The target was an HNH endonuclease signature motif containing protein from Actinomycetes.

Target sequence: MEFAPPQGHGRALVRVRRGQRQFREHLLAEQGQVCAFSGPAPERVLEAGHLYSYAQLGTHLRHGGLMLRRDIHRLFDDGMLSVSPSRLSVDVAPELARYPQYGRLHGQELHLRLRSEQVDWLAQHWQEHRATPM

Starting nanobody, numbered sequentially along the chain: QVQLVETGGGLVQAGGSLRLSCAASGNISSIFANGWFRQAPGKQRELVAAISRGGSTNYADSVKGRFTISRDNTKGSVYLQMNSLKPEDTAVYYCAAYQPIRRRRLEEYWGRGTQVTVSS

Predicted complex (target, then binder):
């Protein structure tokens, strides 16, 4: 005897996709078709990146994200790219700087006007990846 | 370490209002986001409202237009104004706080809950 997947399961998956889509659409409307670090990019390579763990919070906070090119997003998550809290500019890790396409970003302004919430989240990212122990 | 205490629950008639408060103590300056959750008997805990330090909010569809979350950044207190209450709002309401830790993870702190009962 075979059973079709529960209708509720399919509807729950659709709601999750719509929530992520709404978050992306909100960021695109507020920030444009522009990677926060590298500038204008085709929409197909841009991701809506949360500045905090989405799974733990379970919601889409309005200013909790940045539009990021996929490679930039991964490098940001790994701390190879960050934002200097004092200059509010891109900081490229030394080991990444040897690649010209990333190294040229060092010291440049971000491609959006940061809101205080985004500055707060970016400062935590900086503390995690750039702060010297003691 | 953050400790949370909810107050303001109680029994109220349908159509009435209640204001829940969440007092926080400990290292409250590092709290970046707060939430109110609720759990009715036999149901899963669900998000009611969330607020960030910067003031961004989000609400469950079932409470939009009736509930308002707010935060006093100085005290670290979080509030839920509940208007036009319905019997289906009956639940234990929990305050949550989120503190960033390494690798963009969030440490979660939860209060013990406060009962809200809406009678018809």

All structures and binding outcomes described here were computed predictions, not measurements.

The first candidate, Ala33Ile/Arg103Gly, ranked far better than the starting nanobody, which could not be placed reliably on the target. In CDR1, Ile33 now lay against the target's Tyr52, Leu57, Leu61 and Trp121, a hydrophobic patch that plausibly suited a larger nonpolar side chain. In CDR3, the backbone of Gly103 hydrogen-bonded to target Glu128. Neither edit was tested alone, and both were carried into the reference, the best design so far.

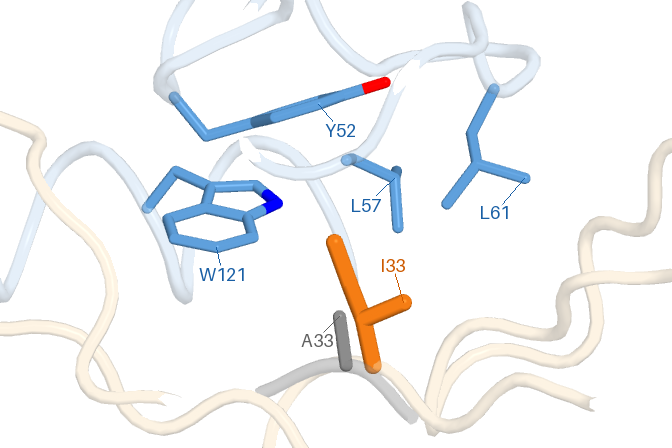
Ala33Ile is shown with the old side chain in gray, the new one in orange, and target Tyr52, Leu57, Leu61 and Trp121 in blue. These views use one predicted model apiece and draw its polar contacts as dashes; a bond that most other predictions lack is treated as absent in the text.

Ser56Asp/Tyr98Phe/Ile101Gly was expected to enhance affinity and became the reference. In CDR2, Ser56 had hydrogen-bonded to target Glu117. Asp56 instead rested against target Leu61, Arg62 and His63 and hydrogen-bonded to the histidine's backbone and side chain, which may have outweighed the nearby negative charge of Glu117. In CDR3, Phe98 kept the tyrosine's contact with target Leu57, while position 101 only grazed target Glu128 before and after. Elsewhere, binder Leu106 gained packing against target Gln56, while binder Ser52 and Arg102 lost theirs against target Glu117 and Glu128, respectively.

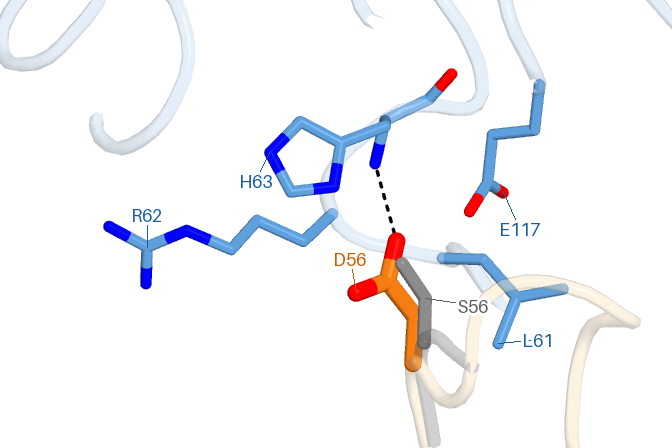
Ser56Asp is shown with target Leu61, Arg62, His63 and Glu117.

Phe32Tyr ranked far worse than the reference. Phe32 in CDR1 had sat against the target's helical residues Asp120, Trp121 and Gln124, and with tyrosine no reliable complex was predicted. The edit added only a hydroxyl, suggesting that the site lacked either room or a hydrogen-bonding partner for it.

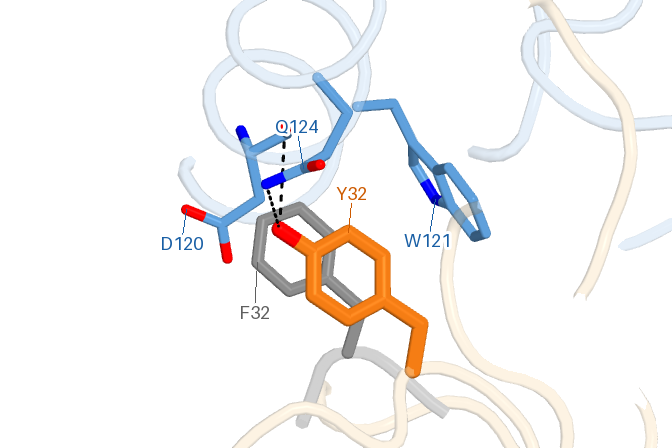
Phe32Tyr is shown with target Asp120, Trp121 and Gln124.

The predicted effect of Asp56Gly was strongly negative. Glycine made a backbone hydrogen bond to target Glu117 but gave up the aspartate's contacts with target Leu61, Arg62 and His63. Binder Ile33 and Leu106 also lost their packing against target Tyr52, as did binder Pro100 against target Trp121, so the aspartate may have helped seat the whole nanobody.

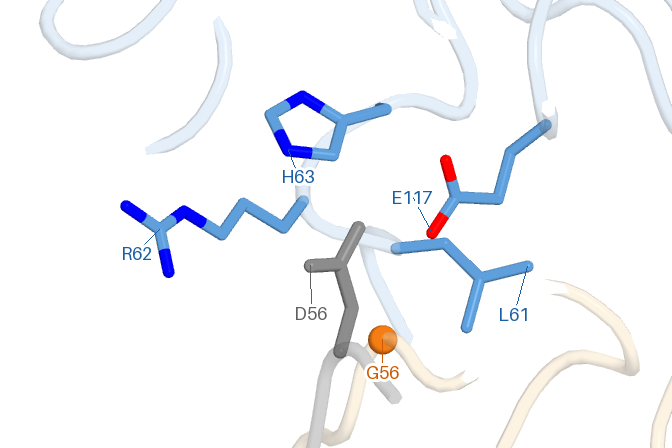
Asp56Gly is shown with target Leu61, Arg62, His63 and Glu117.

Arg53Leu/Asp56Tyr was expected to reduce affinity sharply, and the candidate had no dependable binding mode. Leucine could not reproduce the salt bridge from Arg53 in CDR2 to target Asp120, and tyrosine put a bulky ring in place of the carboxylate beside target His63. Either change could have been responsible.

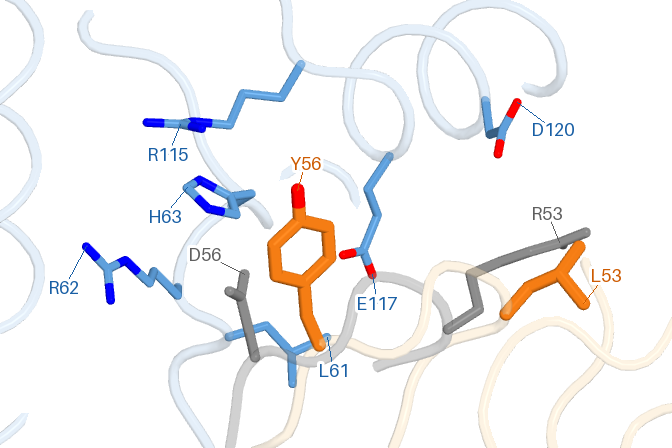
Arg53Leu/Asp56Tyr is shown with target Leu61, Arg62, His63, Arg115, Glu117 and Asp120.

Phe32Trp/Gly103Leu ranked far worse, leaving the nanobody's placement uncertain. Tryptophan, like tyrosine, may have been too large for the site beside target Trp121. Leucine may also have restricted the backbone geometry that let binder Gly103 bond to target Glu128.

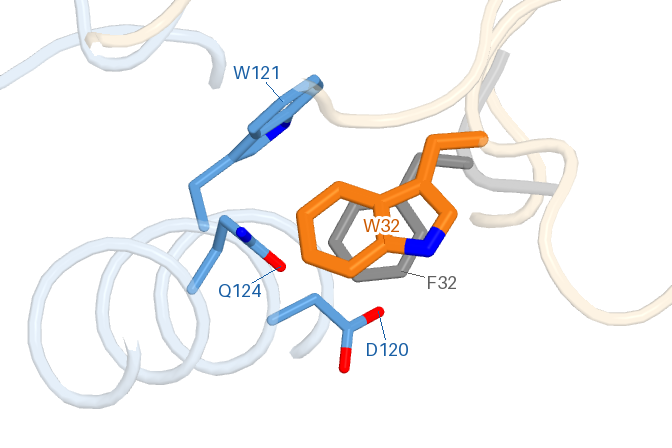
Phe32Trp is shown with target Asp120, Trp121 and Gln124.

For Arg53Phe/Pro100Ala/Arg104Glu, the predicted effect was strongly negative, and no convincing complex emerged. In the reference's CDR3, Pro100 had lain against target Trp121 and Gln124, while Arg104 had contacted target Leu51 and Tyr52 and paired backbone to backbone with target Ser53. The candidate replaced both residues and removed the charge that binder Arg53 offered to target Asp120. A more negative binder probably suited this acidic surface poorly, although the edits could not be judged separately.

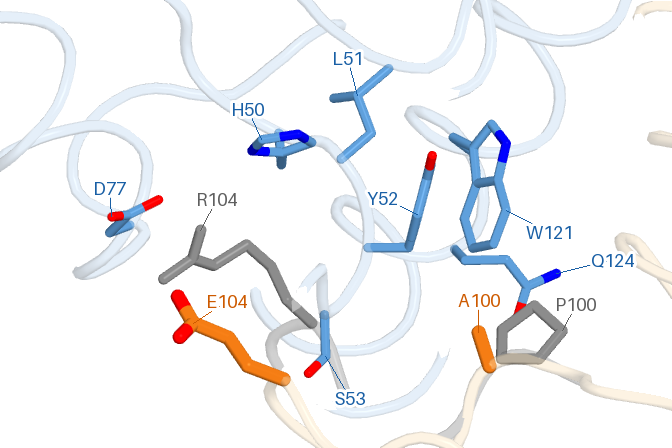
Pro100Ala and Arg104Glu are laid onto the reference's pose, with target His50, Leu51, Tyr52, Ser53, Asp77, Trp121 and Gln124.

Glu108Asp ranked about level with the reference and was not kept. Glu108 in CDR3 had hydrogen-bonded to target Gln56, whereas the shorter aspartate made no lasting contact. That bond therefore appeared to contribute little.

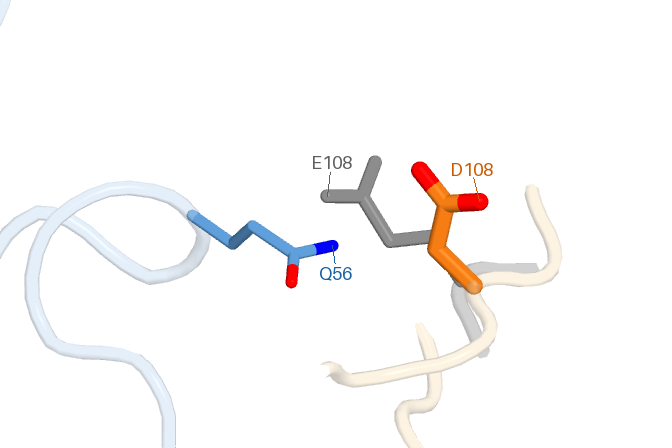
Glu108Asp is shown with target Gln56.

A large reduction in affinity was expected from Gly54Tyr/Phe98Trp. Gly54 in CDR2 had only brushed target Glu117, whereas tyrosine lay along target Ser116, Glu117 and Asp120 and hydrogen-bonded to Asp120. Binder Trp98 still met target Leu57. However, binder Ile33 lost its packing against target Tyr52, and binder Asp56 traded its bond to the side chain of target His63 for one to the backbone of target Arg62. The added bulk may have made new contacts at the expense of more valuable ones.

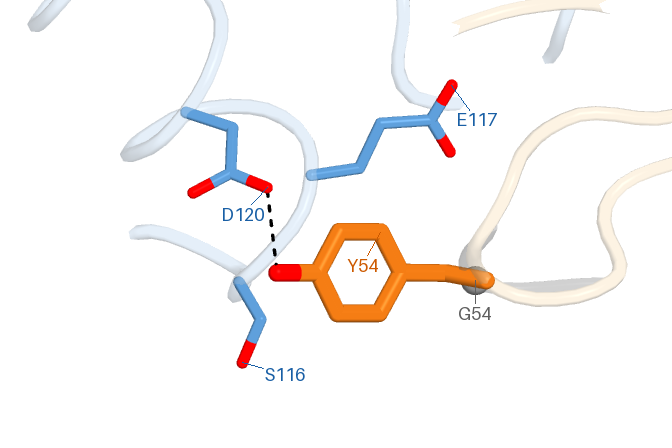
Gly54Tyr is shown with target Ser116, Glu117 and Asp120.

Gln99Ser had a positive predicted effect and was carried forward. Neither residue at this CDR3 position made a persistent contact with the target, so the contacts did not explain the gain. An influence on loop shape was one possibility.

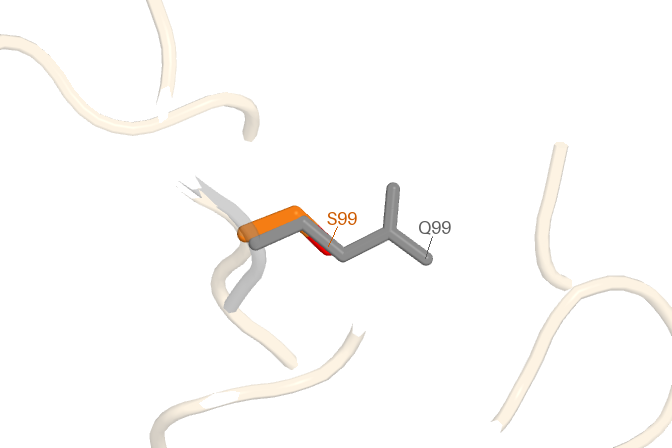
Gln99Ser is shown with no target residue near enough to be drawn.

Ile33Leu/Arg105Ser ranked far worse than the updated reference and could not be positioned with confidence. Binder Ile33 had occupied the hydrophobic patch, while Arg105 in CDR3 had only skimmed target Ser53 and Gln56. This made the altered branching at position 33 a reasonable suspect, but the lost positive charge could also have mattered.

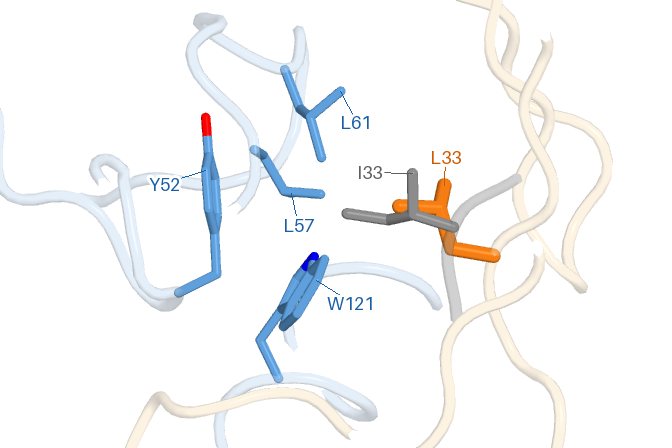
Ile33Leu is shown with target Tyr52, Leu57, Leu61 and Trp121.

Asn58Tyr/Leu106Thr was expected to reduce affinity greatly, and its binding mode was unresolved. Asn58 in CDR2 had hydrogen-bonded to target Thr59 and His60. Leu106 in CDR3 had nestled against target Tyr52, Gln56 and Trp121, with its backbone bonded to Gln56. Tyrosine may have crowded the target loop, and the smaller, polar threonine may have covered the aromatic residues poorly.

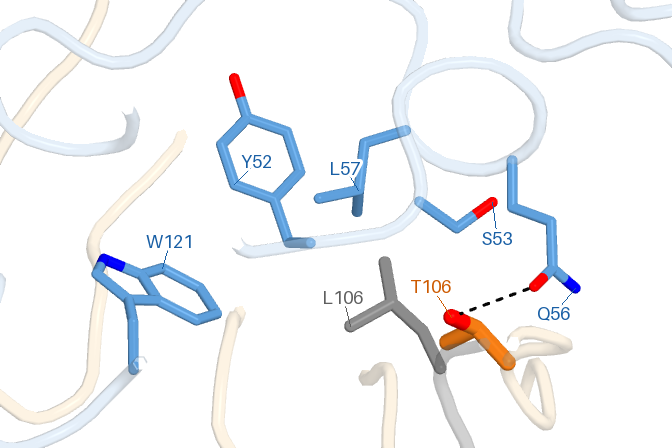
Leu106Thr is shown with target Tyr52, Ser53, Gln56, Leu57 and Trp121.

With Asp56Gln, the candidate ranked far worse. Glutamine still touched target Arg62 and His63, but the hydrogen bonds to His63 and the contact with target Leu61 were gone, and binder Ile33 lost its packing against target Tyr52. Together with the glycine result, this suggested that the short carboxylate's bonds mattered more than relief from the like charge of target Glu117.

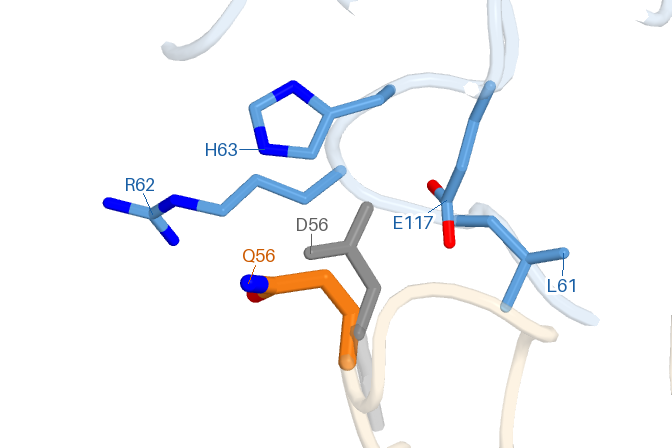
Asp56Gln is shown with target Leu61, Arg62, His63 and Glu117.

Phe32Val/Asn58Tyr/Pro100Val had a strongly negative predicted effect and yielded no trustworthy complex. Valines replaced the binder rings that had rested on target Trp121 and Gln124, and tyrosine again replaced the asparagine beside target Thr59 and His60. Lost packing and crowding were both plausible causes.

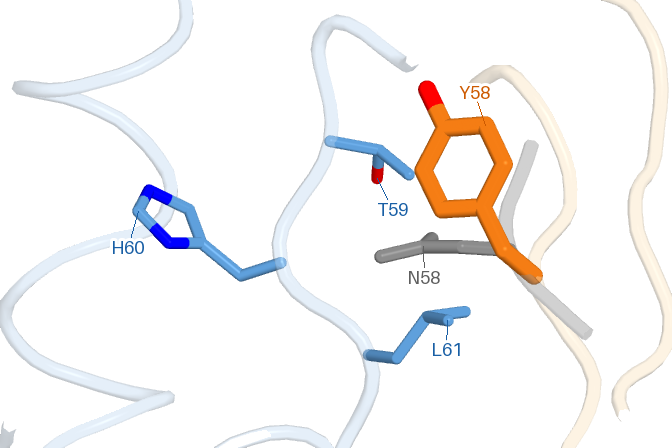
Asn58Tyr is shown with target Thr59, His60 and Leu61.

Asn58Gly ranked better and became the reference. Glycine gave up the hydrogen bonds to target Thr59 and His60, making only light contact with them and with target Leu61. Meanwhile, the binder's framework residue Leu47 gained packing against target Gly58, and Ala50 in CDR2 against target Leu57. Removing the side chain may have let this face of the nanobody settle closer, which was consistent with the poor ranking of both candidates carrying tyrosine there.

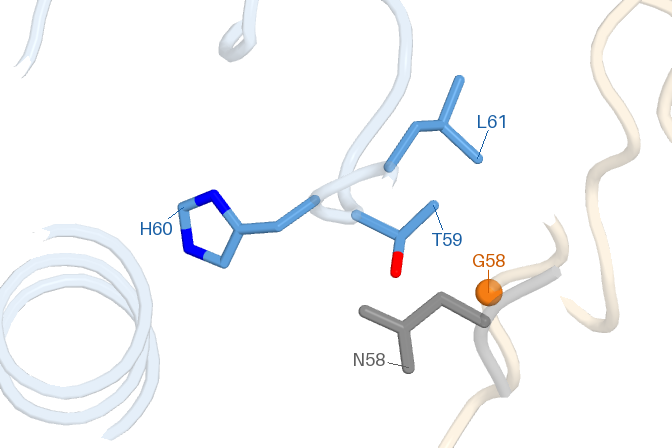
Asn58Gly is shown with target Thr59, His60 and Leu61.

The best design overall carried Ala33Ile/Ser56Asp/Asn58Gly/Tyr98Phe/Gln99Ser/Ile101Gly/Arg103Gly. It ranked far better than the start and had a confidently predicted interface.

Final sequence: QVQLVETGGGLVQAGGSLRLSCAASGNISSIFINGWFRQAPGKQRELVAAISRGGDTGYADSVKGRFTISRDNTKGSVYLQMNSLKPEDTAVYYCAAFSPGRGRRLEEYWGRGTQVTVSS

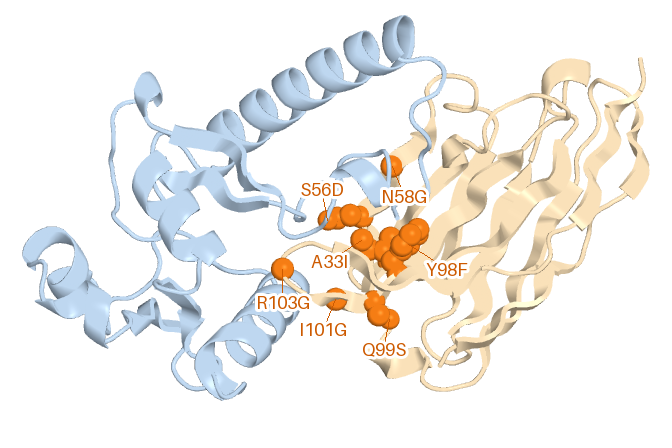
The whole final complex is shown with the target in pale blue, the binder in pale orange, and side chains that differ from the start as orange spheres.

The predictions favored a closely fitted nonpolar core, with binder Ile33 on target Tyr52, Leu57, Leu61 and Trp121, supported by binder Phe32, Phe98, Pro100 and Leu106. They also favored aspartate at binder position 56 to bond with target His63, glycine at 58 and serine at 99. Around this core, binder Gly54 and Gly103 made backbone hydrogen bonds to target Glu117 and Glu128. Salt bridges joined binder Arg53, Arg102, Arg104 and Asp61 to target Asp120, Glu128, Asp77 and Arg15, respectively, although none was tested alone.

The clearest binder edits to avoid were tyrosine at 32 and glycine or glutamine at 56. Combined edits also argued, less directly, against added bulk at 54, 58, 98 or 103 and against replacing Ile33, Arg53, Pro100, Arg104 or Leu106. Overall, the predictions favored keeping the core's shape and the Asp56 hydrogen bonds, with small residues where the nanobody approached the target closely.